# Mutating a minibinder against a universal stress protein

The surface covered by the binder ran along an exposed β-strand near the target's C-terminus and across the neighbouring helix, reaching the N-terminus on one side and the end of another helix on the other. The target was a universal stress protein from a Hyphomicrobiales bacterium, and the binder was a 63-residue miniprotein. All structures and effects on binding described here came from computation rather than measurement.

Target sequence: MYNRLLVPIDLGDTESLDNALPTAAALATGADAEVHVMTVVPTAGMAVVSSYLPEGFADRAMDGARETLTKVLEEKKALCGPVTLKGHVTKGSVYQEILHTADALNCDAIVMTAHSPDLKDYLLGPNAARVVRHAKQSVMVIRAP

Starting binder sequence: SLEEKRKEGEKEAREIRERLEKAGISVLDIEVEPKNDKSPVFVFHIDLDEKKLKELVEKLEKQ

In silico complex, binder last:
């Protein structure tokens, strides 16, 4: 079905991959398809307060995110079966980085997880809502219990 | 036409359900939200608990 699927995640909620990775892999066209997991270190609101942060804080946050994502993907790679699994860490505005990465990687789908009991509320957060609104790619919103 | 895009989106939603069910991922519901000049949004609710996840991992590891 899809050749390149983007799975944006929050590193505070890596359990979302337990639903997102098997789903993305099942929708992949075959072993040549790729599942790309990404996370964004949010820096858009930090310009005002950046002078109060220790020197090197942003770089350490990026390094920590890369280390965490690498470990999480190693732990969960079996969920993708034979489908290629790659990780990416970016920084900036969360929804803009998701949209940019989807375009830069030539993704044809974005797979997102929503934790919502309301059937009419397909998105829980403002970043996910903006991704759904603005993405050119197919967007898949998984609602899990 | 809009009706043709809606029918294509509904067909794709059925294919998504079939692929997920074949992979062992039960789909409780799936809805399609069309967007104007963009690909649709598929919203679906899956039943994939810890027990089913372990069974899926075992199945994939045997491949």
């Amino acid at each position: 079905m899809y050749n390149r699927l983007l799975v944006p995640i929050d590193l505070g909620d890596t359990e979302s991959l337990d639903n997102a990775l098997p789903t993305a892999a099942a929708l992949a066209t075959g072993a040549d398809a790729e599942v790309h997991v990404m996370t964004v270190v949010p820096t858009a609101g930090m310009a005002v307060v950046s002078s109060y942060l220790p020197e090197g804080f942003a770089d350490r946050a990026m390094d920590g995110a890369r280390e965490t994502l690498t470990k999480v993907l190693e732990e969960k790679k079996a969920l993708c079966g034979p489908v290629t699994l790659k990780g990416h860490v970016t920084k900036g505005s969360v929804y803009q980085e998701i949209l940019h990465t989807a375009d830069a990687l030539n993704c044809d789908a974005i797979v997102m997880t929503a934790h919502s009991p309301d059937l009419k509320d397909y998105l829980l957060g403002p970043n996910a809502a903006r991704v759904v609104r603005h993405a050119k790619q197919s967007v898949m919103v998984i609602r899990a219990p | 036409s809009l009706e043709e895009k809606r029918k294509e989106g509904e067909k794709e939603a059925r294919e998504i359900r079939e692929r997920l069910e074949k992979a062992g991922i039960s789909v409780l519901d799936i809805e399609v939200e069309p967007k104007n000049d963009k690909s649709p949004v598929f919203v679906f609710h899956i039943d994939l608990d810890e027990k089913k996840l372990k069974e899926l991992v075992e199945k994939l590891e045997k491949q």

In the starting model, the binder's second strand paired with the target's strand, with binder Pro40, Phe42, Phe44 and Ile46 making backbone hydrogen bonds along target Val139, Val141 and Arg143. The loop leading into that strand met the target around Lys136. The binder's first helix covered target Met1, Tyr2, Thr23 and Leu27, while its second lay over Asp18, Pro22, Leu79 and Gly81. Each round introduced mutations into the running best version of the binder and was judged against it.

## Round 1: K51E

Lys51, in the binder's second helix, had no steady contact with the target. Reversing its charge was predicted to boost binding, and K51E entered the running best. Glu51 made no lasting contact either, so the contacts did not explain the gain. An effect on the helix itself or on longer-range electrostatics was possible.

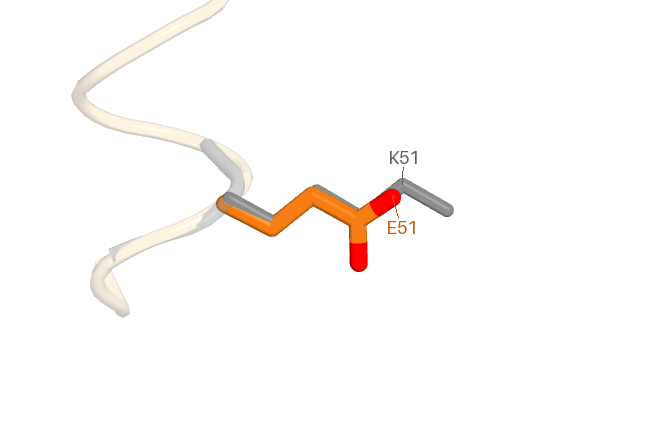
The K51E site, with the old side chain gray and the new one orange; target residues, blue in close-ups, were too distant to be drawn here. Throughout, dashed lines are the polar contacts of just the one model drawn; the description keeps to bonds found in a majority of the models.

## Round 2: H45D

His45 on the binder's pairing strand rested against target Arg143, and this mutation made it aspartate. The variant was expected to be a weaker binder and was dropped. Asp45 stayed against Arg143 and formed a salt bridge with it, but binder Val43 lost contact with target Tyr122. Charged groups pay a price for shedding water, and the new ion pair may not have covered both that cost and the lost packing.

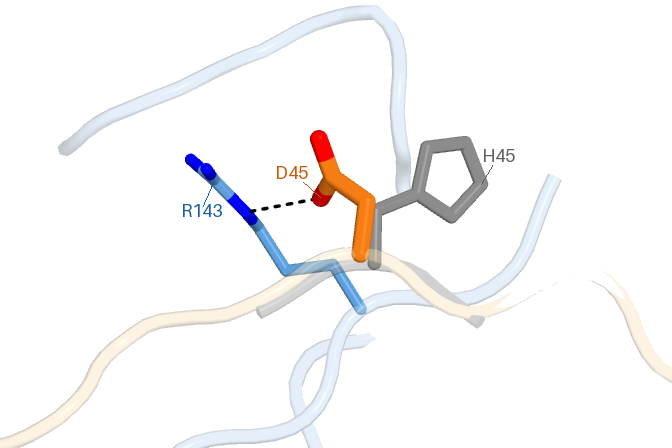
H45D on the binder, beside target Arg143.

## Round 3: A23L

Ala23 in the binder's first helix only grazed target Ala26. Enlarging it to leucine was predicted to diminish binding, so alanine stayed. Leu23 did settle against Ala26, and binder Leu53 reached target Pro22. However, binder Glu12 and Glu15 came away from target Met1, and binder Arg19 from target Leu27. The extra bulk probably shifted the helix, giving up established contacts along its length.

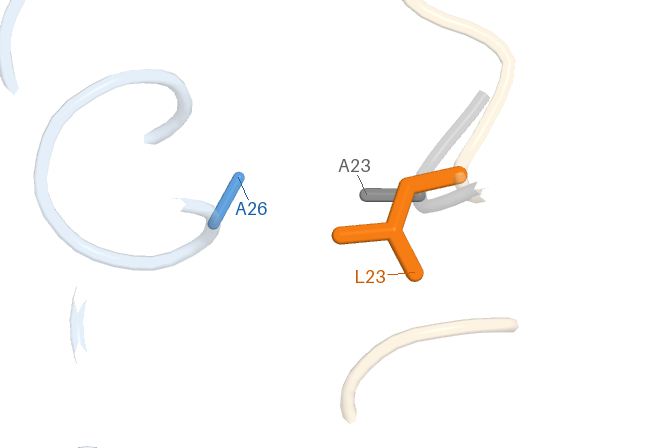
A23L on the binder, with target Ala26.

## Round 4: E12K+K38G

Binder Glu12, in the first helix, lay against target Met1 and hydrogen-bonded to Tyr2. Binder Lys38, in the loop, bonded to the backbone of target Arg133 and leaned on Lys136. Changing them to lysine and glycine, respectively, gave what was expected to be a weaker binder, and neither was kept.

Lys12 scarcely reached Met1 or Tyr2, and Gly38 had no steady partner. Binder Ser39 also lost its hydrogen bonds to target Lys136 and its contact with Gln137. The missing bond to Tyr2 or a floppier loop could each have been responsible.

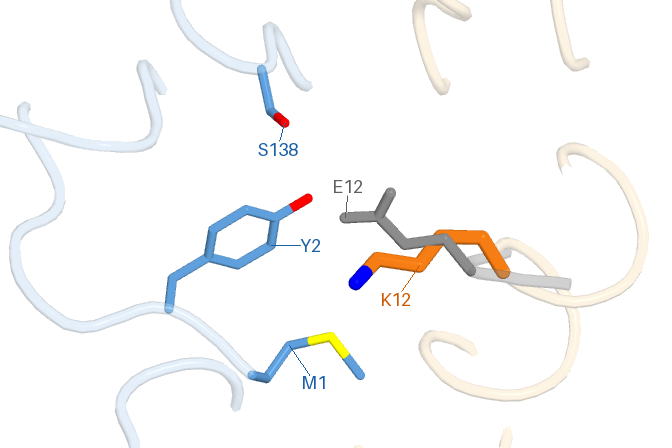
E12K on the binder, near target Met1, Tyr2 and Ser138.

## Round 5: E12Y

Binder Glu12, the partner of target Met1 and Tyr2, was next changed alone, to tyrosine. This was predicted to diminish binding, leaving the running best as it was. The ring touched both target residues but did not reproduce the hydrogen bond to Tyr2. Binder Glu15 also lost Met1, and binder Ser39 lost its backbone pairing with target Lys136 and its contact with Gln137. Aromatic bulk seemed a poor substitute for a well-placed carboxylate.

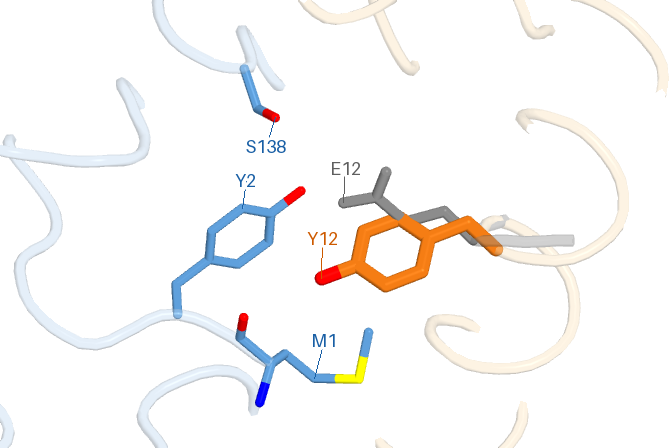
E12Y on the binder, with target Met1, Tyr2 and Ser138.

## Round 6: I16M

Methionine replaced Ile16, which sat in the binder's first helix against target Met1 and Leu27. Predicted binding was essentially unchanged, and isoleucine was retained. Met16 kept both contacts and added target Tyr2, while binder Glu15, Arg19 and Phe44 lost their contacts with target Met1, Leu27 and Thr23, respectively. The gain and the losses apparently cancelled.

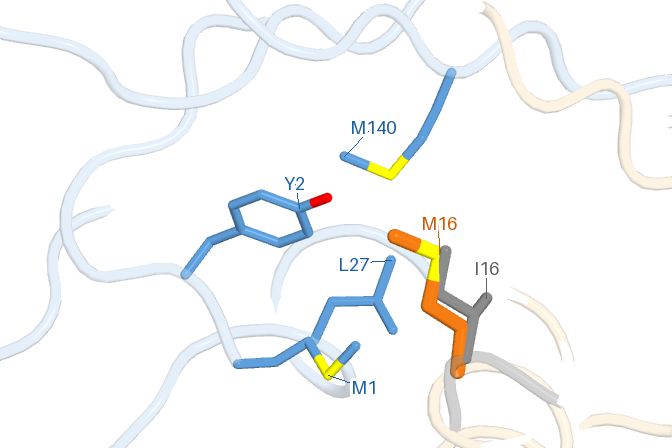
I16M on the binder, among target Met1, Tyr2, Leu27 and Met140.

## Round 7: E15F+E61F

Two binder glutamates became phenylalanines. Glu15 in the first helix had rested on target Met1, and Glu61 in the second had just brushed target Ala78. The variant was expected to bind about as well as the running best and was not adopted. Phe15 kept the Met1 contact and Phe61 made a fuller one with Ala78, but binder Ile16 lost Met1. The rings may have redistributed the packing without improving it overall.

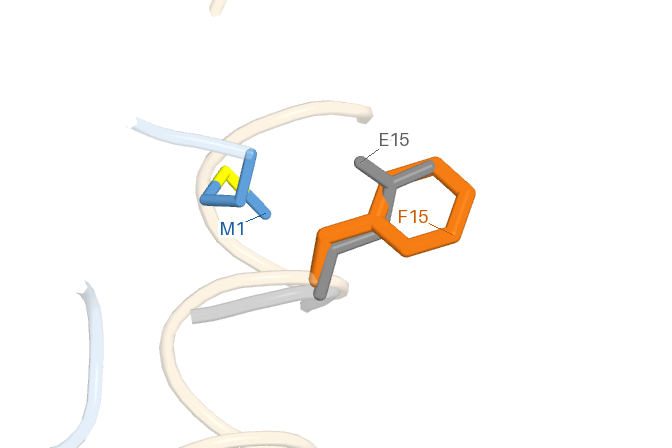
E15F on the binder, next to target Met1.

## Round 8: S39D+L48Q

Binder Ser39, in the loop before the pairing strand, bonded to the backbone of target Lys136 through both its own backbone and its side chain, and touched Gln137 and Ser138. Binder Leu48, in the loop after the strand, lay on target Pro22. Substituting aspartate and glutamine was predicted to diminish binding sharply, and the pair was discarded.

The binder could no longer be placed reliably on the target, so there were no new contacts to read. A charge beside the target's backbone carbonyls and a polar amide against proline were both plausible liabilities, but their effects could not be separated.

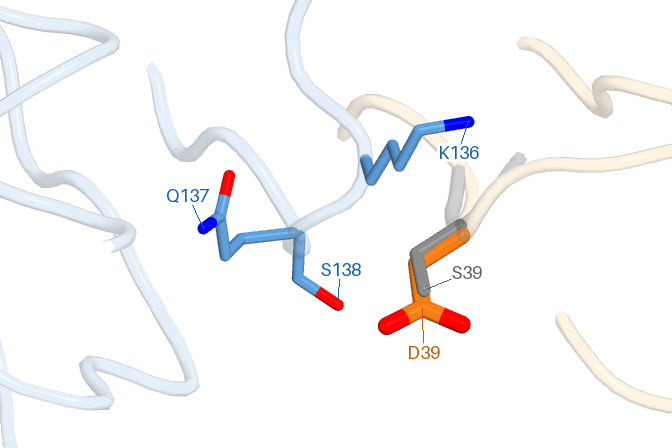
S39D on the binder, with target Lys136, Gln137 and Ser138.

## Round 9: K38M+H45T

Methionine replaced binder Lys38, which had bonded to the backbone of target Arg133 and touched Lys136. Threonine replaced binder His45, the neighbour of target Arg143. Together they were predicted to boost binding, and both were carried forward.

Met38 gave up the hydrogen bond but stayed against Lys136. Thr45 both touched and hydrogen-bonded to Arg143, and binder Arg19 picked up a contact with target Met1. Threonine suits β-strands and, unlike the earlier aspartate, carries no charge to desolvate, while methionine removed a positive charge beside a target lysine. Either could have supplied the gain.

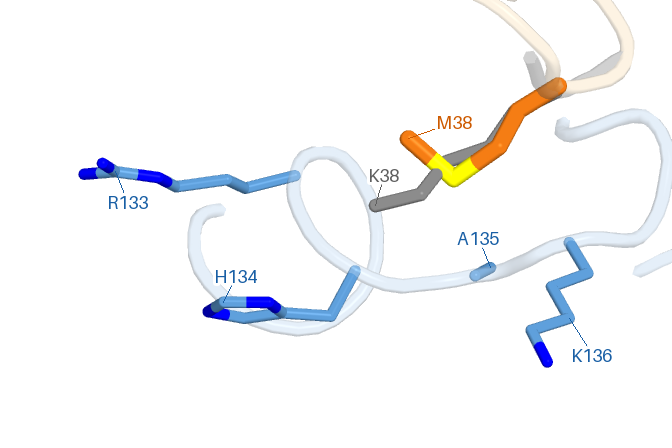
K38M on the binder, alongside target Arg133, His134, Ala135 and Lys136.

## Round 10: N36M+S39A

Both mutations lay in the binder loop before the pairing strand. Asn36 had no steady target partner, whereas Ser39 bonded to the backbone of target Lys136 and lay against Gln137 and Ser138. With methionine and alanine in their places, the design was expected to be a stronger binder and became the running best.

Ala39 preserved the backbone pairing and the packing, so the serine hydroxyl appeared dispensable. Met36 found no lasting contact, and binder Arg19 slipped off target Met1. Nothing in these contacts accounted for the improvement, although the loop's preferred shape may have changed.

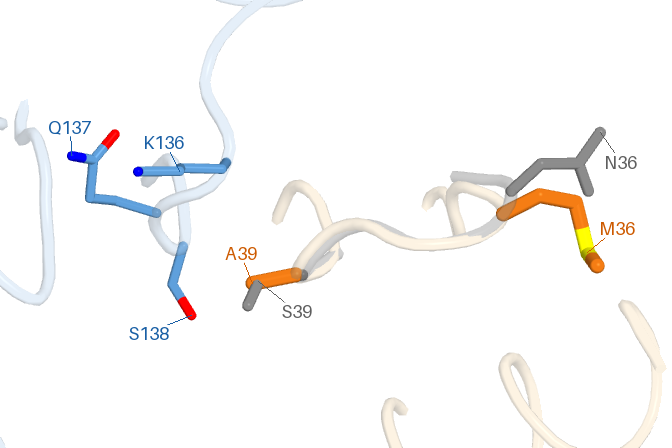
N36M+S39A on the binder, with target Lys136, Gln137 and Ser138.

## Round 11: E12I+E15K

In the binder's first helix, Glu12 was still hydrogen-bonded to target Tyr2, and Glu15 touched target Met1. Exchanging them for isoleucine and lysine was predicted to diminish binding, so both glutamates remained.

Ile12 made only glancing contact with Met1 and Tyr2, though Lys15 held on to Met1 and binder Ile46 regained backbone pairing with target Arg143. As with lysine and tyrosine at position 12, the bond to Tyr2 was gone. That suggested a common cause, without excluding an effect of the charge reversal at position 15.

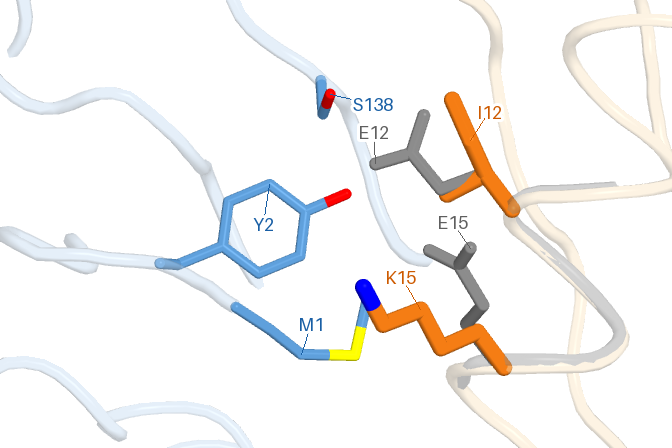
E12I+E15K on the binder, near target Met1, Tyr2 and Ser138.

## Round 12: K35S+V41I

From the binder's loop, Lys35 hydrogen-bonded to the backbones of target Val132 and Ala135. Nearby on the pairing strand, binder Val41 fitted against target Val132 and Val139. The variant with serine and isoleucine was expected to be a much weaker binder and was set aside.

Ser35 had no steady contact, and Ile41 kept only Val132. Binder Glu15 lost target Met1, and two links from the binder's first strand also broke: the salt bridge from Asp29 to target Arg143 and the hydrogen bond from Glu33 to target Tyr122. New interactions of binder Leu28, Met38 and Ile46 with target Pro145, His134 and Arg143, respectively, did not compensate. Serine was probably too short to reach the backbone, and isoleucine may have crowded its site.

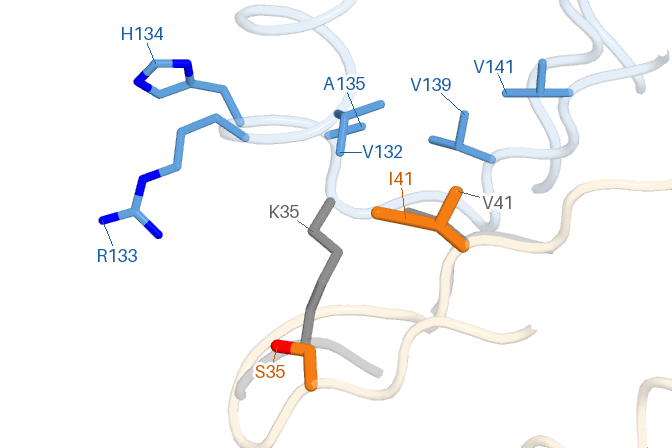
K35S+V41I on the binder, with target residues including Val132, Ala135 and Val139.

## Round 13: E15D+L48F

This round shortened binder Glu15, on target Met1, to aspartate and enlarged binder Leu48, on target Pro22, to phenylalanine. The combination was predicted to diminish binding greatly and went no further.

Asp15 hardly reached Met1, and Phe48 left Pro22 to skim target Asp18 and Asn19. Binder Leu56 also lost Pro22, and binder Phe44 lost target Thr23 and Ile142, although binder Ile46 gained backbone pairing with target Arg143. The ring may have disturbed a closely fitted hydrophobic cluster. Both replacements of Leu48 accompanied large predicted losses, but neither was tested alone.

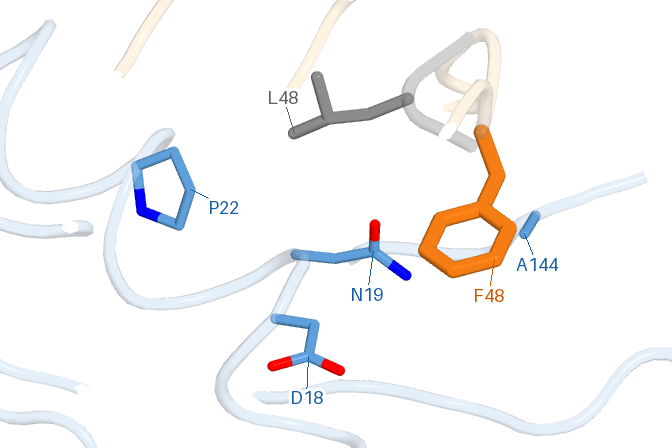
L48F on the binder, with target Asp18, Asn19, Pro22 and Ala144.

## Round 14: V43I

Val43 on the binder's pairing strand touched target Tyr122, Val141 and Arg143. Extending it to isoleucine made no appreciable difference to predicted binding, and valine stayed. Ile43 met the same residues, while binder Glu33 lost its hydrogen bond to Tyr122. The site seemed to have room for another carbon but little use for it.

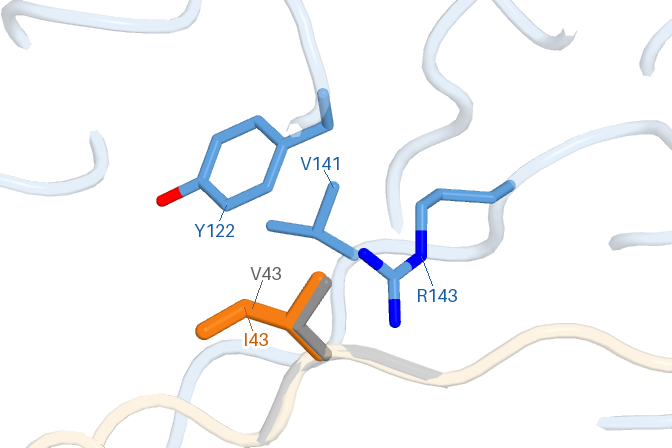
V43I on the binder, among target Tyr122, Val141 and Arg143.

## Round 15: L20F+F44M

Leu20 in the binder's first helix contacted target Thr23 and Leu27, and Phe44 on its pairing strand contacted target Thr23, Met140 and Ile142. With phenylalanine at 20 and methionine at 44, a weaker binder was expected, and the running best stood.

Phe20 added target Ala26. Met44 kept its backbone bonds, but its side chain met only Met140. Elsewhere, binder Leu28 and Thr45 gained target Pro145, binder Arg19 traded target Leu27 for Met1, binder Glu15 lost Met1, and binder Asp29 lost its salt bridge to target Arg143. One reading was that a ring on the helix could not replace the one that had bridged the target's helix and strand.

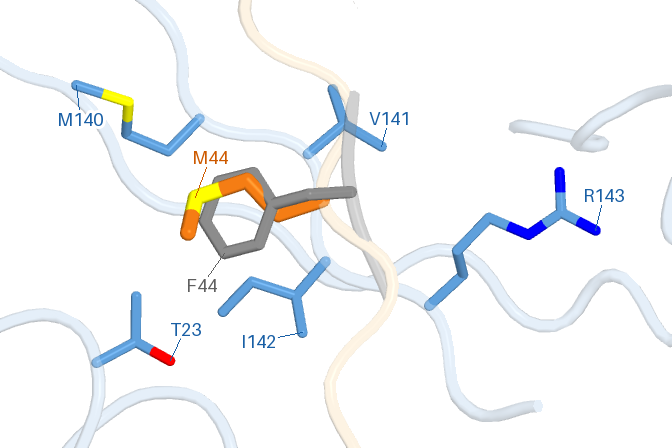
F44M on the binder, with target Thr23 and Met140 through Arg143.

## Round 16: L60Y

Leu60, toward the end of the binder's second helix, lay against target Gly81. Tyrosine there was predicted to boost binding and was kept. Tyr60 spread across target Cys80, Gly81 and Pro82, and binder Arg19 regained target Met1. Glycine leaves the backbone exposed and proline often pairs well with aromatic rings, so this loop probably offered tyrosine a broader resting place than leucine could use.

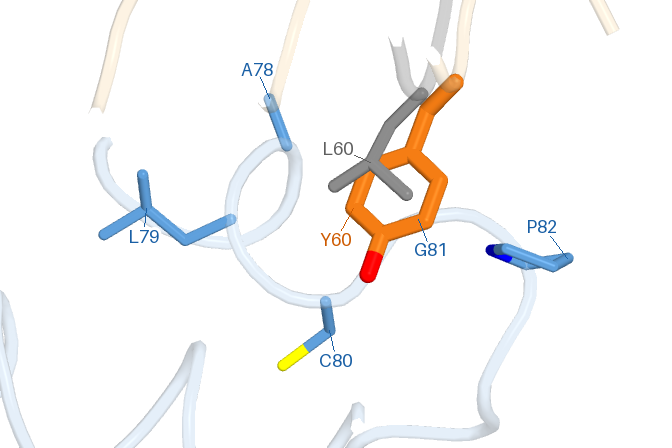
L60Y on the binder, beside target Ala78 through Pro82.

## The resulting design: N36M+K38M+S39A+H45T+K51E+L60Y

The overall best design carried these six mutations. It was expected to be a far stronger binder than the starting design, and its interface was modelled with confidence.

Final binder sequence: SLEEKRKEGEKEAREIRERLEKAGISVLDIEVEPKMDMAPVFVFTIDLDEEKLKELVEKYEKQ

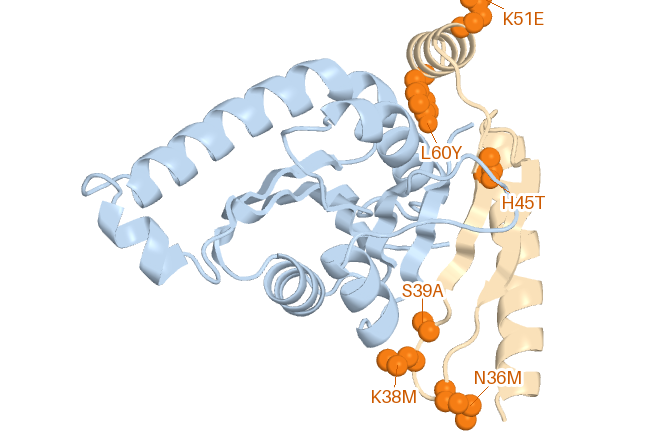
The whole final complex, with the target pale blue, the binder pale orange and the side chains that differ from the start as orange spheres.

## What the predictions favored

The modelled interface rested on a binder strand paired with the target's edge and lined with hydrophobic side chains: Val41, Phe42, Val43, Phe44 and Ile46. The predictions favored keeping a ring at 44 and leucine at 20 and 48, although that evidence came from paired mutations. Binder positions 16 and 43 tolerated similar hydrophobic residues without benefit.

Around this core, they favored binder Glu12 bonding to target Tyr2 and the long Lys35 reaching the target's backbone. Methionine at binder positions 36 and 38, a small alanine at 39 and a neutral threonine at 45 all arrived in favorable pairs, so none earned individual credit. Thr45 ended up against target Leu119, which suggested that its bond to Arg143 was not essential. The gains traceable to single mutations were Tyr60, an aromatic face over the target's glycine and proline, and Glu51, which needed no steady contact.

The predictions argued against replacing binder Glu12, adding bulk at 23 or placing aspartate at 45. Less directly, they warned against shortening Lys35, enlarging Val41, charging position 39 or making 48 polar or aromatic. On this surface, a new salt bridge or hydrophobic contact often brought no predicted benefit when established contacts were lost along with it.